A tryptophan on a β-strand is the most distinctive residue of this site on the NUDIX hydrolase from Deinococcus maricopensis, and several arginines lie around it. The binder is a nanobody (VHH). All structures and binding effects here are model predictions, so experiments might tell a different story.

Target sequence: MAEPRIGVGSIVLRGDEILLVRERGRWSLPKGGLEAGELVQTGAIRETYEETGLRVETRELAFIVEFHAQTWGHHLQFFYVGREVGGTLGPRDPDKEVQEAKFIPIRQLREYLRFRPRLLALEAWLKERRPRHFVFDLDQEPAMLRKRRRVDGAADAVE

Starting nanobody: QVQLQESGGGLVQPGGSLRLSCAASGSISSIEVLGWYRQAPGKQREQVATINIDGLIYYADSVKGRFTISRDNAKNTVYLQMNSLKPEDTAVYYCNAAESIEATEEEQSWGQGTQVTVSS

Here is the predicted structure of the unmutated complex.
Amino acid sequence: MAEPRIGVGSIVLRGDEILLVRERGRWSLPKGGLEAGELVQTGAIRETYEETGLRVETRELAFIVEFHAQTWGHHLQFFYVGREVGGTLGPRDPDKEVQEAKFIPIRQLREYLRFRPRLLALEAWLKERRPRHFVFDLDQEPAMLRKRRRVDGAADAVE
Amino acid sequence: QVQLQESGGGLVQPGGSLRLSCAASGSISSIEVLGWYRQAPGKQREQVATINIDGLIYYADSVKGRFTISRDNAKNTVYLQMNSLKPEDTAVYYCNAAESIEATEEEQSWGQGTQVTVSS
């Protein structure tokens, strides 16, 4: 019996900047696993505080990302728009896995986010500002942004 | 960084059995997927079997029914029981550990490889 892993997180904006976290060397939206007995909006608030130190109220659903891969299993991740109501920027996570929380310019998203399911959903939402359910079969399409091939002395680029 | 220590390879007759083991060590808190890949001379490396932390298993069609993967999460160790071995199973077998689906190829860990030879 398949049981999807439920993830919860938030989108927090300041003008043209968006809140991201770096965990184990990788950037993402603030997010984490839903706890037993926890409603998804409550989990999004909790994970945002734990990973970024910011206290938010959730308003509307931004998007849902669903993905499946034979090796990685089935995942369903809920992202809510978070309105800042307090706190001080800095990770509070009990496991000390989050290294940094930072607002970055939205125009630089692809320099930071490399996991296609969340990146593509976030970009679509930033353009349209309407809740959608995005679905990815990662056995049929790449999970990560591709690197460009190396050309004469230049470093590889991400697309 | 995760280090992988493989054991159990060798020379065996067709129809024989071998059991491969791979122990992961290092400073990571968990490993999401452990698995086995193999590469025969002149061929591309192929996935043989994987098992995630929840016990979700994948087998390549060529080994299904003959190979069994298992993992001990407390020891971060993966096992591959290989039965009914055929000459076409001859390859170097590599252990692989991936922390996250978001990990780049450079962030995944690979063992040194162990030779399996199936020959009369």

Numbering runs sequentially along each chain, with no antibody scheme. Every substitution is in the nanobody, and each trial is compared with the baseline, meaning the best design so far.

## Trial 1: I101P

Ile101 in CDR3 rests against the target's Trp72, Phe115 and Ala143. Proline here is strongly disfavored by the calculation, and no reliable pose emerges. It probably covers less of this hydrophobic patch while also constraining the loop backbone.

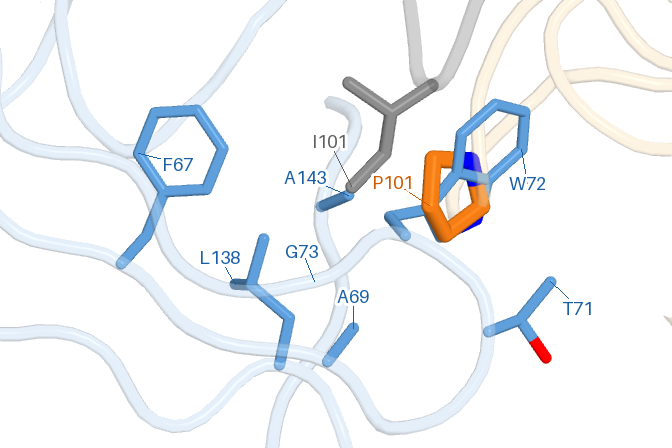
I101P overlaid on the earlier pose near target Phe67, Trp72 and Ala143, with the old side chain gray, the new one orange and target residues blue. Each close-up shows one of several predicted models, with close polar atoms joined by dashes; the text counts only contacts that most of the models share.

## Trial 2: Y58K and E107Q

Tyr58 in CDR2 lies against target Gln70, while Glu107 in CDR3 forms a salt bridge with target Arg26. The pair comes out far behind in the prediction, with the nanobody's placement uncertain. Losing either the aromatic ring or the negative charge could be responsible.

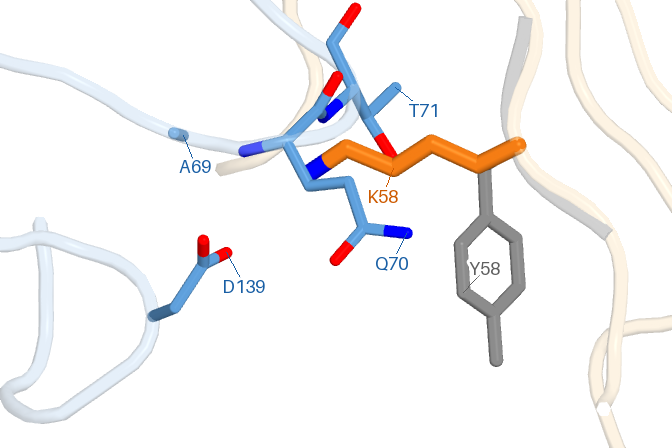
Y58K overlaid on the earlier pose, beside target Gln70, Thr71 and Asp139.

## Trial 3: S30I and E106R

Ser30 in CDR1 only grazes target Arg24, and Glu106 in CDR3 only grazes target Lys147. The modelled interface deteriorates sharply, leaving no dependable pose. Such faint contacts hardly explain that, although an arginine might be repelled by this basic stretch of the target.

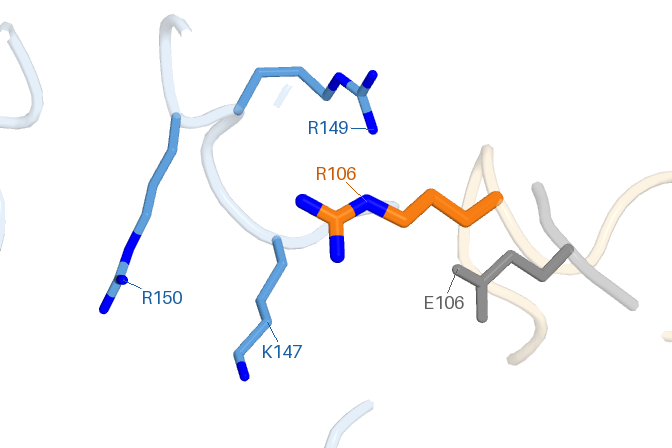
E106R near target Lys147, Arg149 and Arg150.

## Trial 4: T104D

Thr104 in CDR3 has no lasting contact with the target. Aspartate is predicted to be tolerated, without a clear gain, so it is not kept. It forms a salt bridge with target Arg114, while binder Ile101 gives up target Ala143 for contacts with Phe67, Leu145 and Lys147. An exposed salt bridge may add little once the cost of shedding water is paid.

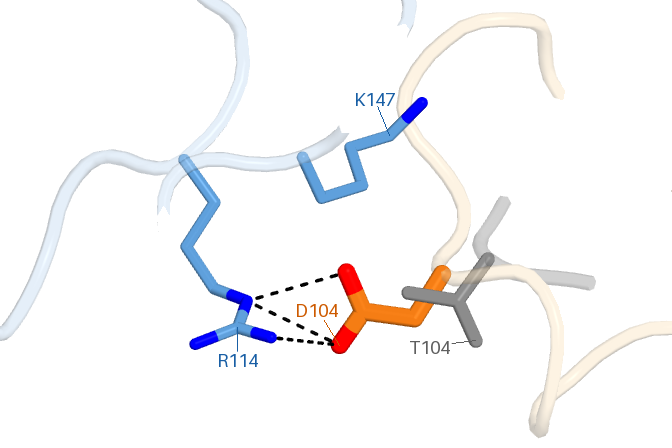
T104D with target Arg114 and Lys147.

## Trial 5: L56V and A98L

Leu56 in CDR2 brushes target Gln70, Thr71 and Gly73, and Ala98 in CDR3 sits against target Trp72. The predicted effect is strongly negative, and the complex cannot be placed with confidence. Leucine crowding the tryptophan is a plausible cause, but the two substitutions cannot be separated.

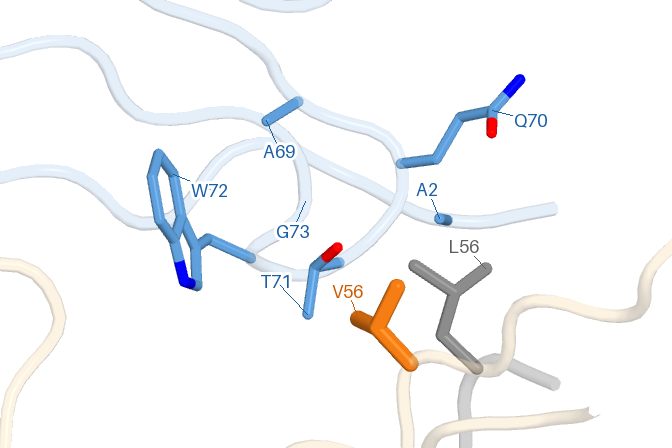
L56V near target Gln70, Thr71 and Gly73.

## Trial 6: E102Y

Glu102 in CDR3 leans on target Phe115 and pairs with Arg118 on a target helix. Tyrosine is predicted to be very damaging, with no trustworthy binding arrangement. Its ring might suit a neighboring phenylalanine, but it is bulkier and cannot make the salt bridge, which likely matters more.

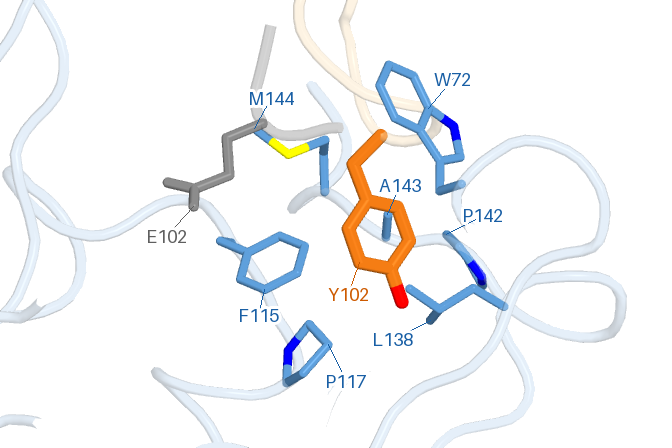
E102Y overlaid on the earlier pose, near target Trp72, Phe115 and Met144.

## Trial 7: I101W

This substitution replaces the isoleucine lying among target Trp72, Phe115 and Ala143 with tryptophan. The variant falls far behind in the prediction and has no settled pose. Taken with the proline result, this suggests that shape matters here as well as hydrophobicity, and that an indole is too large.

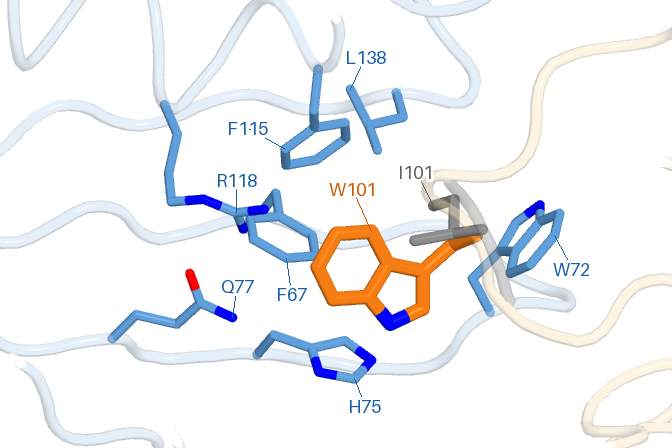
I101W among target Phe67, Trp72, Phe115 and Arg118.

## Trial 8: T50N and D54Q

In CDR2, Thr50 contacts target Thr71 and Asp54 makes a salt bridge with target Arg5. The calculation heavily disfavors the pair and finds no convincing docking. Threonine's methyl group and aspartate's charge disappear together, so either loss could contribute.

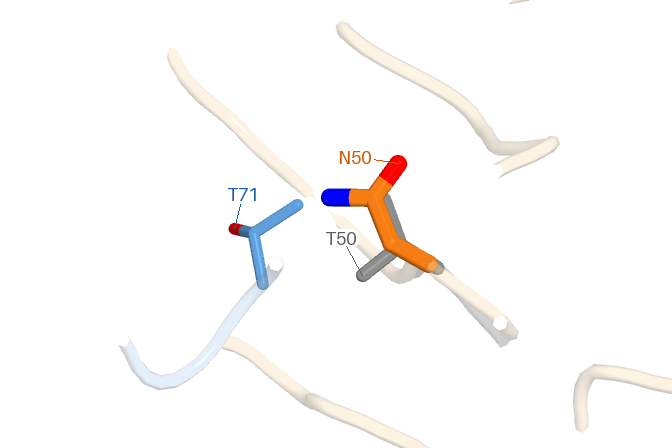
T50N beside target Thr71.

## Trial 9: E32K

Glu32 in CDR1 forms a salt bridge with target Arg5 and lies along target Trp72. With lysine, the modelled interface improves, and this variant becomes the baseline.

Lys32 still lies on Trp72, and binder Tyr58 gains a contact with target Asp139. Arg5 loses its salt bridges to binder positions 32 and 54, and binder Glu99 loses its bridge to target Arg24. The contacts alone do not explain the gain. Lysine's long, positively tipped chain may suit the electron-rich indole better, and the Arg5 pairings appear dispensable.

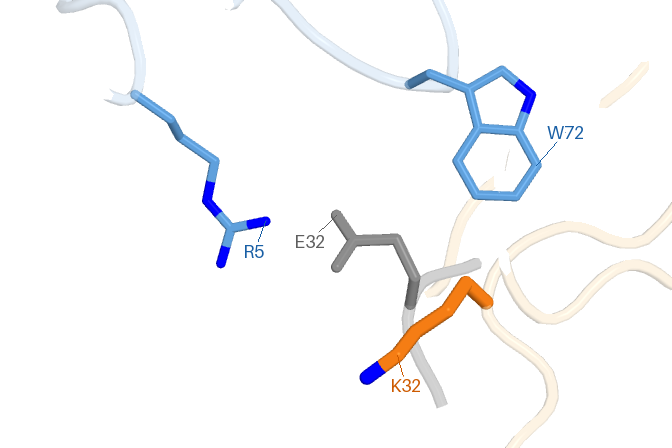
E32K with target Arg5 and Trp72.

## Trial 10: L56N and E107Q

Leu56 now skims target Gln70 and Thr71, while Glu107 lies against target Arg26 in a salt bridge. The combination comes out ahead in the prediction, so both substitutions join Lys32 in the baseline.

Asn56 remains peripheral. Gln107 stays against Arg26 and hydrogen-bonds to it and to the backbone of target Arg24. An amide can donate as well as accept hydrogen bonds, which may suit this spot, though neither substitution is tested alone. Since E107Q also appears in trial 2, Y58K becomes the likelier problem there, allowing for the different baseline.

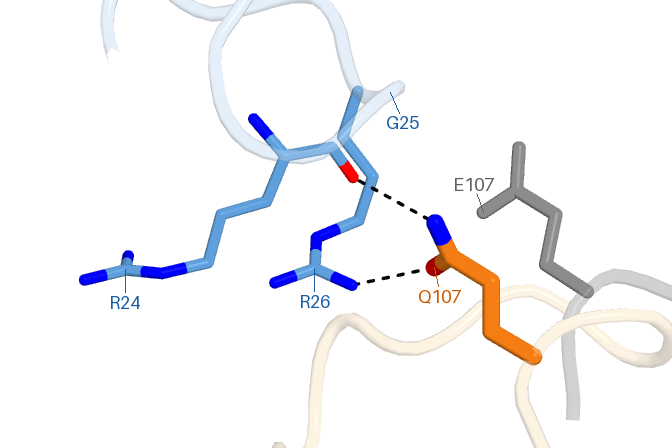
E107Q with target Arg24, Gly25 and Arg26.

## Trial 11: A98V and Q107R

Ala98 touches target Trp72, and Gln107 hydrogen-bonds to target Arg26 and the Arg24 backbone. Together the substitutions are predicted to be severely damaging, and the pose becomes unreliable. Arginine would bring positive charge up to the target's arginines, while valine may crowd Trp72, as suspected for leucine.

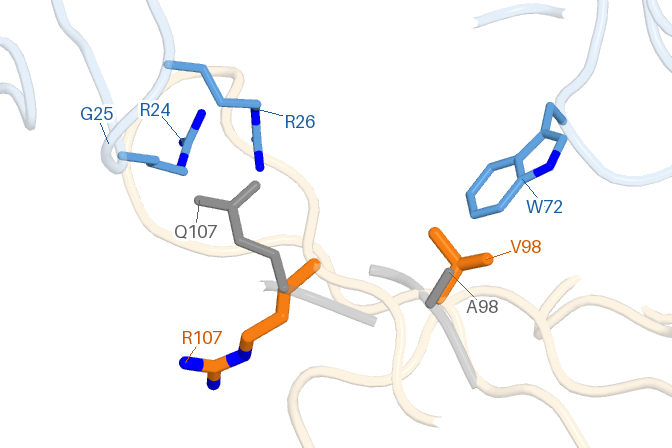
Q107R and A98V overlaid on the earlier pose, with target Arg24, Arg26 and Trp72.

## Trial 12: I57T and E99D

Ile57 in CDR2 makes only glancing contact with target Gln70 and Thr71, and Glu99 in CDR3 pairs with target Arg26. The predicted effect is about neutral, and the baseline stands. Thr57 stays marginal, Asp99 keeps the salt bridge, and binder Gln107 adds a hydrogen bond to the backbone of target Gly25. The main interactions survive, which probably explains the tie.

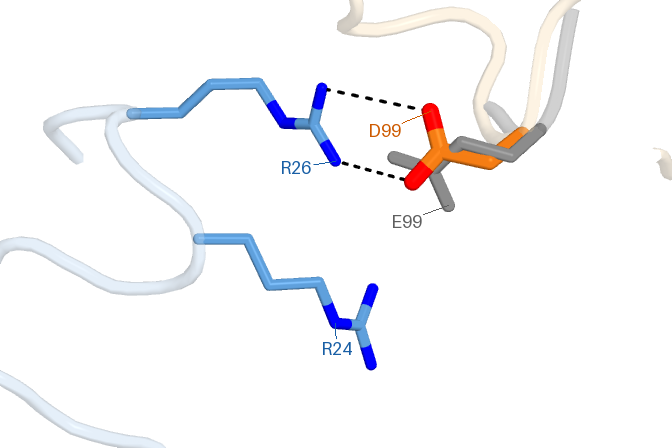
E99D with target Arg24 and Arg26.

## Trial 13: S100I

Ser100 in CDR3 lightly touches target Arg26 and Trp72. Isoleucine is strongly disfavored by the calculation, which no longer settles on a pose. Serine's slight contacts do not account for this, but a larger side chain may lack room or distort the loop carrying binder Ile101 and Glu102.

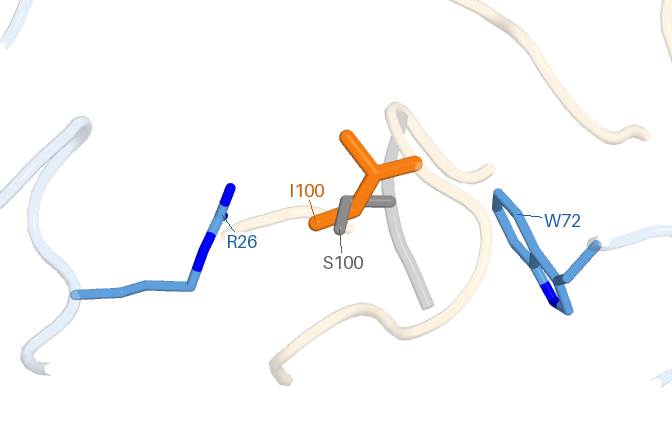
S100I overlaid on the earlier pose, with target Arg26 and Trp72.

## Trial 14: I57V

Ile57 sits at the fringe of the interface, near target Gln70 and Thr71. Valine leaves the prediction essentially unchanged and is not carried forward. It stays on the fringe, while binder Thr50 picks up packing against Thr71. As with threonine, the side chain here seems to matter little.

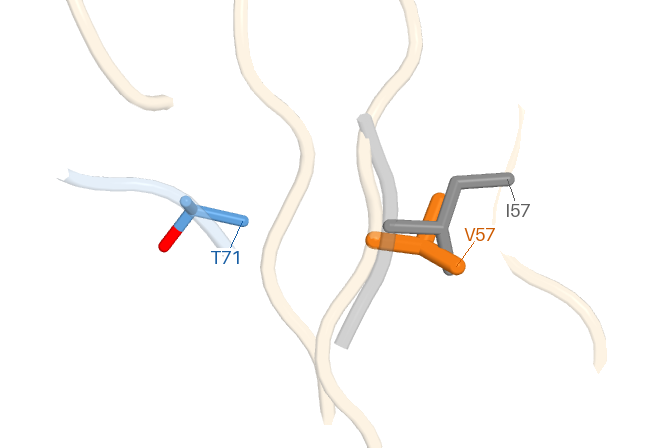
I57V near target Thr71.

## Trial 15: Y58K and S100D

Tyr58 rests on target Gln70 and Asp139, and Ser100 grazes target Arg26 and Trp72. The modelled interface deteriorates badly, with no credible pose. Each new charge has an opposite charge nearby, yet that is apparently not enough. Losing the tyrosine ring or enlarging position 100 would each fit the earlier trials.

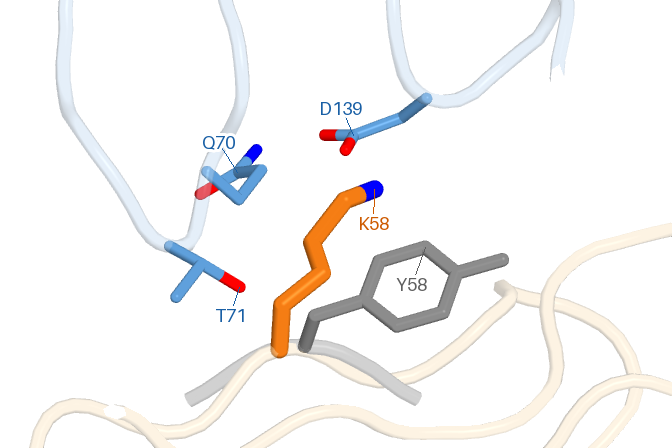
Y58K with target Gln70, Thr71 and Asp139.

## Trial 16: S100F and A103T

Ser100 is in slight contact with target Arg26 and Trp72, as is Ala103 in CDR3 with target Arg26 and Met144. The predicted effect is very negative, and the binding mode is left unresolved. Phenylalanine fits the idea that position 100 has little room, though Thr103 may share the blame.

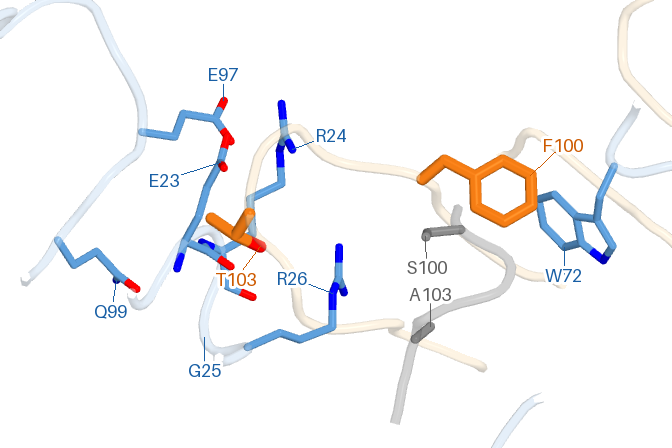
S100F and A103T overlaid on the earlier pose, near target Arg24, Arg26 and Trp72.

## Trial 17: E99D

Glu99, which forms a salt bridge with target Arg26, is shortened to aspartate on its own. This is predicted to be tolerated but no better, so the baseline keeps glutamate. The bridge persists, presumably because the flexible arginine can reach either acid.

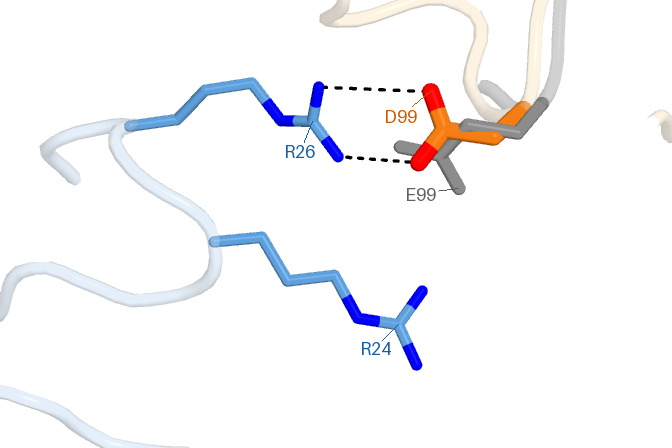
E99D near target Arg24 and Arg26.

## What this target wants from a binder

The best design is the one from trial 10, carrying E32K, L56N and E107Q. It comes out far ahead of the start in the prediction, with a confidently modelled interface.

Final nanobody: QVQLQESGGGLVQPGGSLRLSCAASGSISSIKVLGWYRQAPGKQREQVATINIDGNIYYADSVKGRFTISRDNAKNTVYLQMNSLKPEDTAVYYCNAAESIEATEEQQSWGQGTQVTVSS

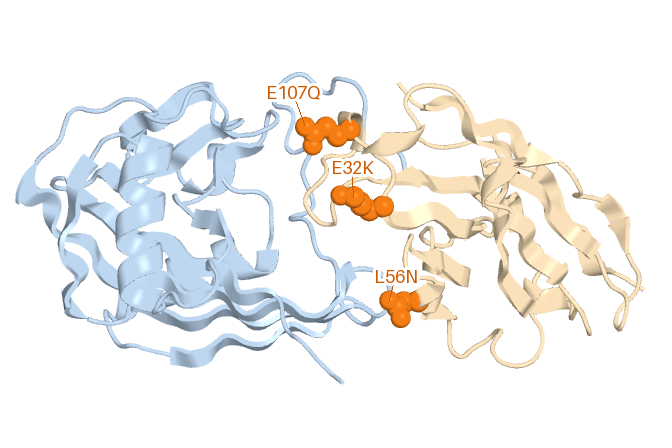
The final complex, with the target pale blue, the binder pale orange and side chains that differ from the start as orange spheres.

The predictions favor a close fit around target Trp72, supplied by binder Lys32, Val33, Ala98 and Ile101. Lysine is preferred to glutamate at 32, even at the cost of the salt bridges to target Arg5. Position 101 suits a medium-sized aliphatic side chain, which also reaches target Phe115, Leu138 and Ala143.

Around that core, they favor keeping an acid at binder position 102 for target Arg118, and either acid at 99 for target Arg26. Glutamine at 107 hydrogen-bonds to Arg26 and the target's Arg24 backbone, although its predicted benefit comes together with the peripheral Asn56. In CDR2, Thr50 and Asn52 hydrogen-bond to target Thr71, and Tyr58 covers target Gln70 and Asp139. Positions 57 and 104 tolerate the substitutions tried without a predicted gain.

The calculations argue against proline or tryptophan at binder position 101, tyrosine at 102 and enlarging Ser100. With less certainty, because they appear only in pairs, they also discourage enlarging Ala98, lysine at 58, and arginine at 106 or 107.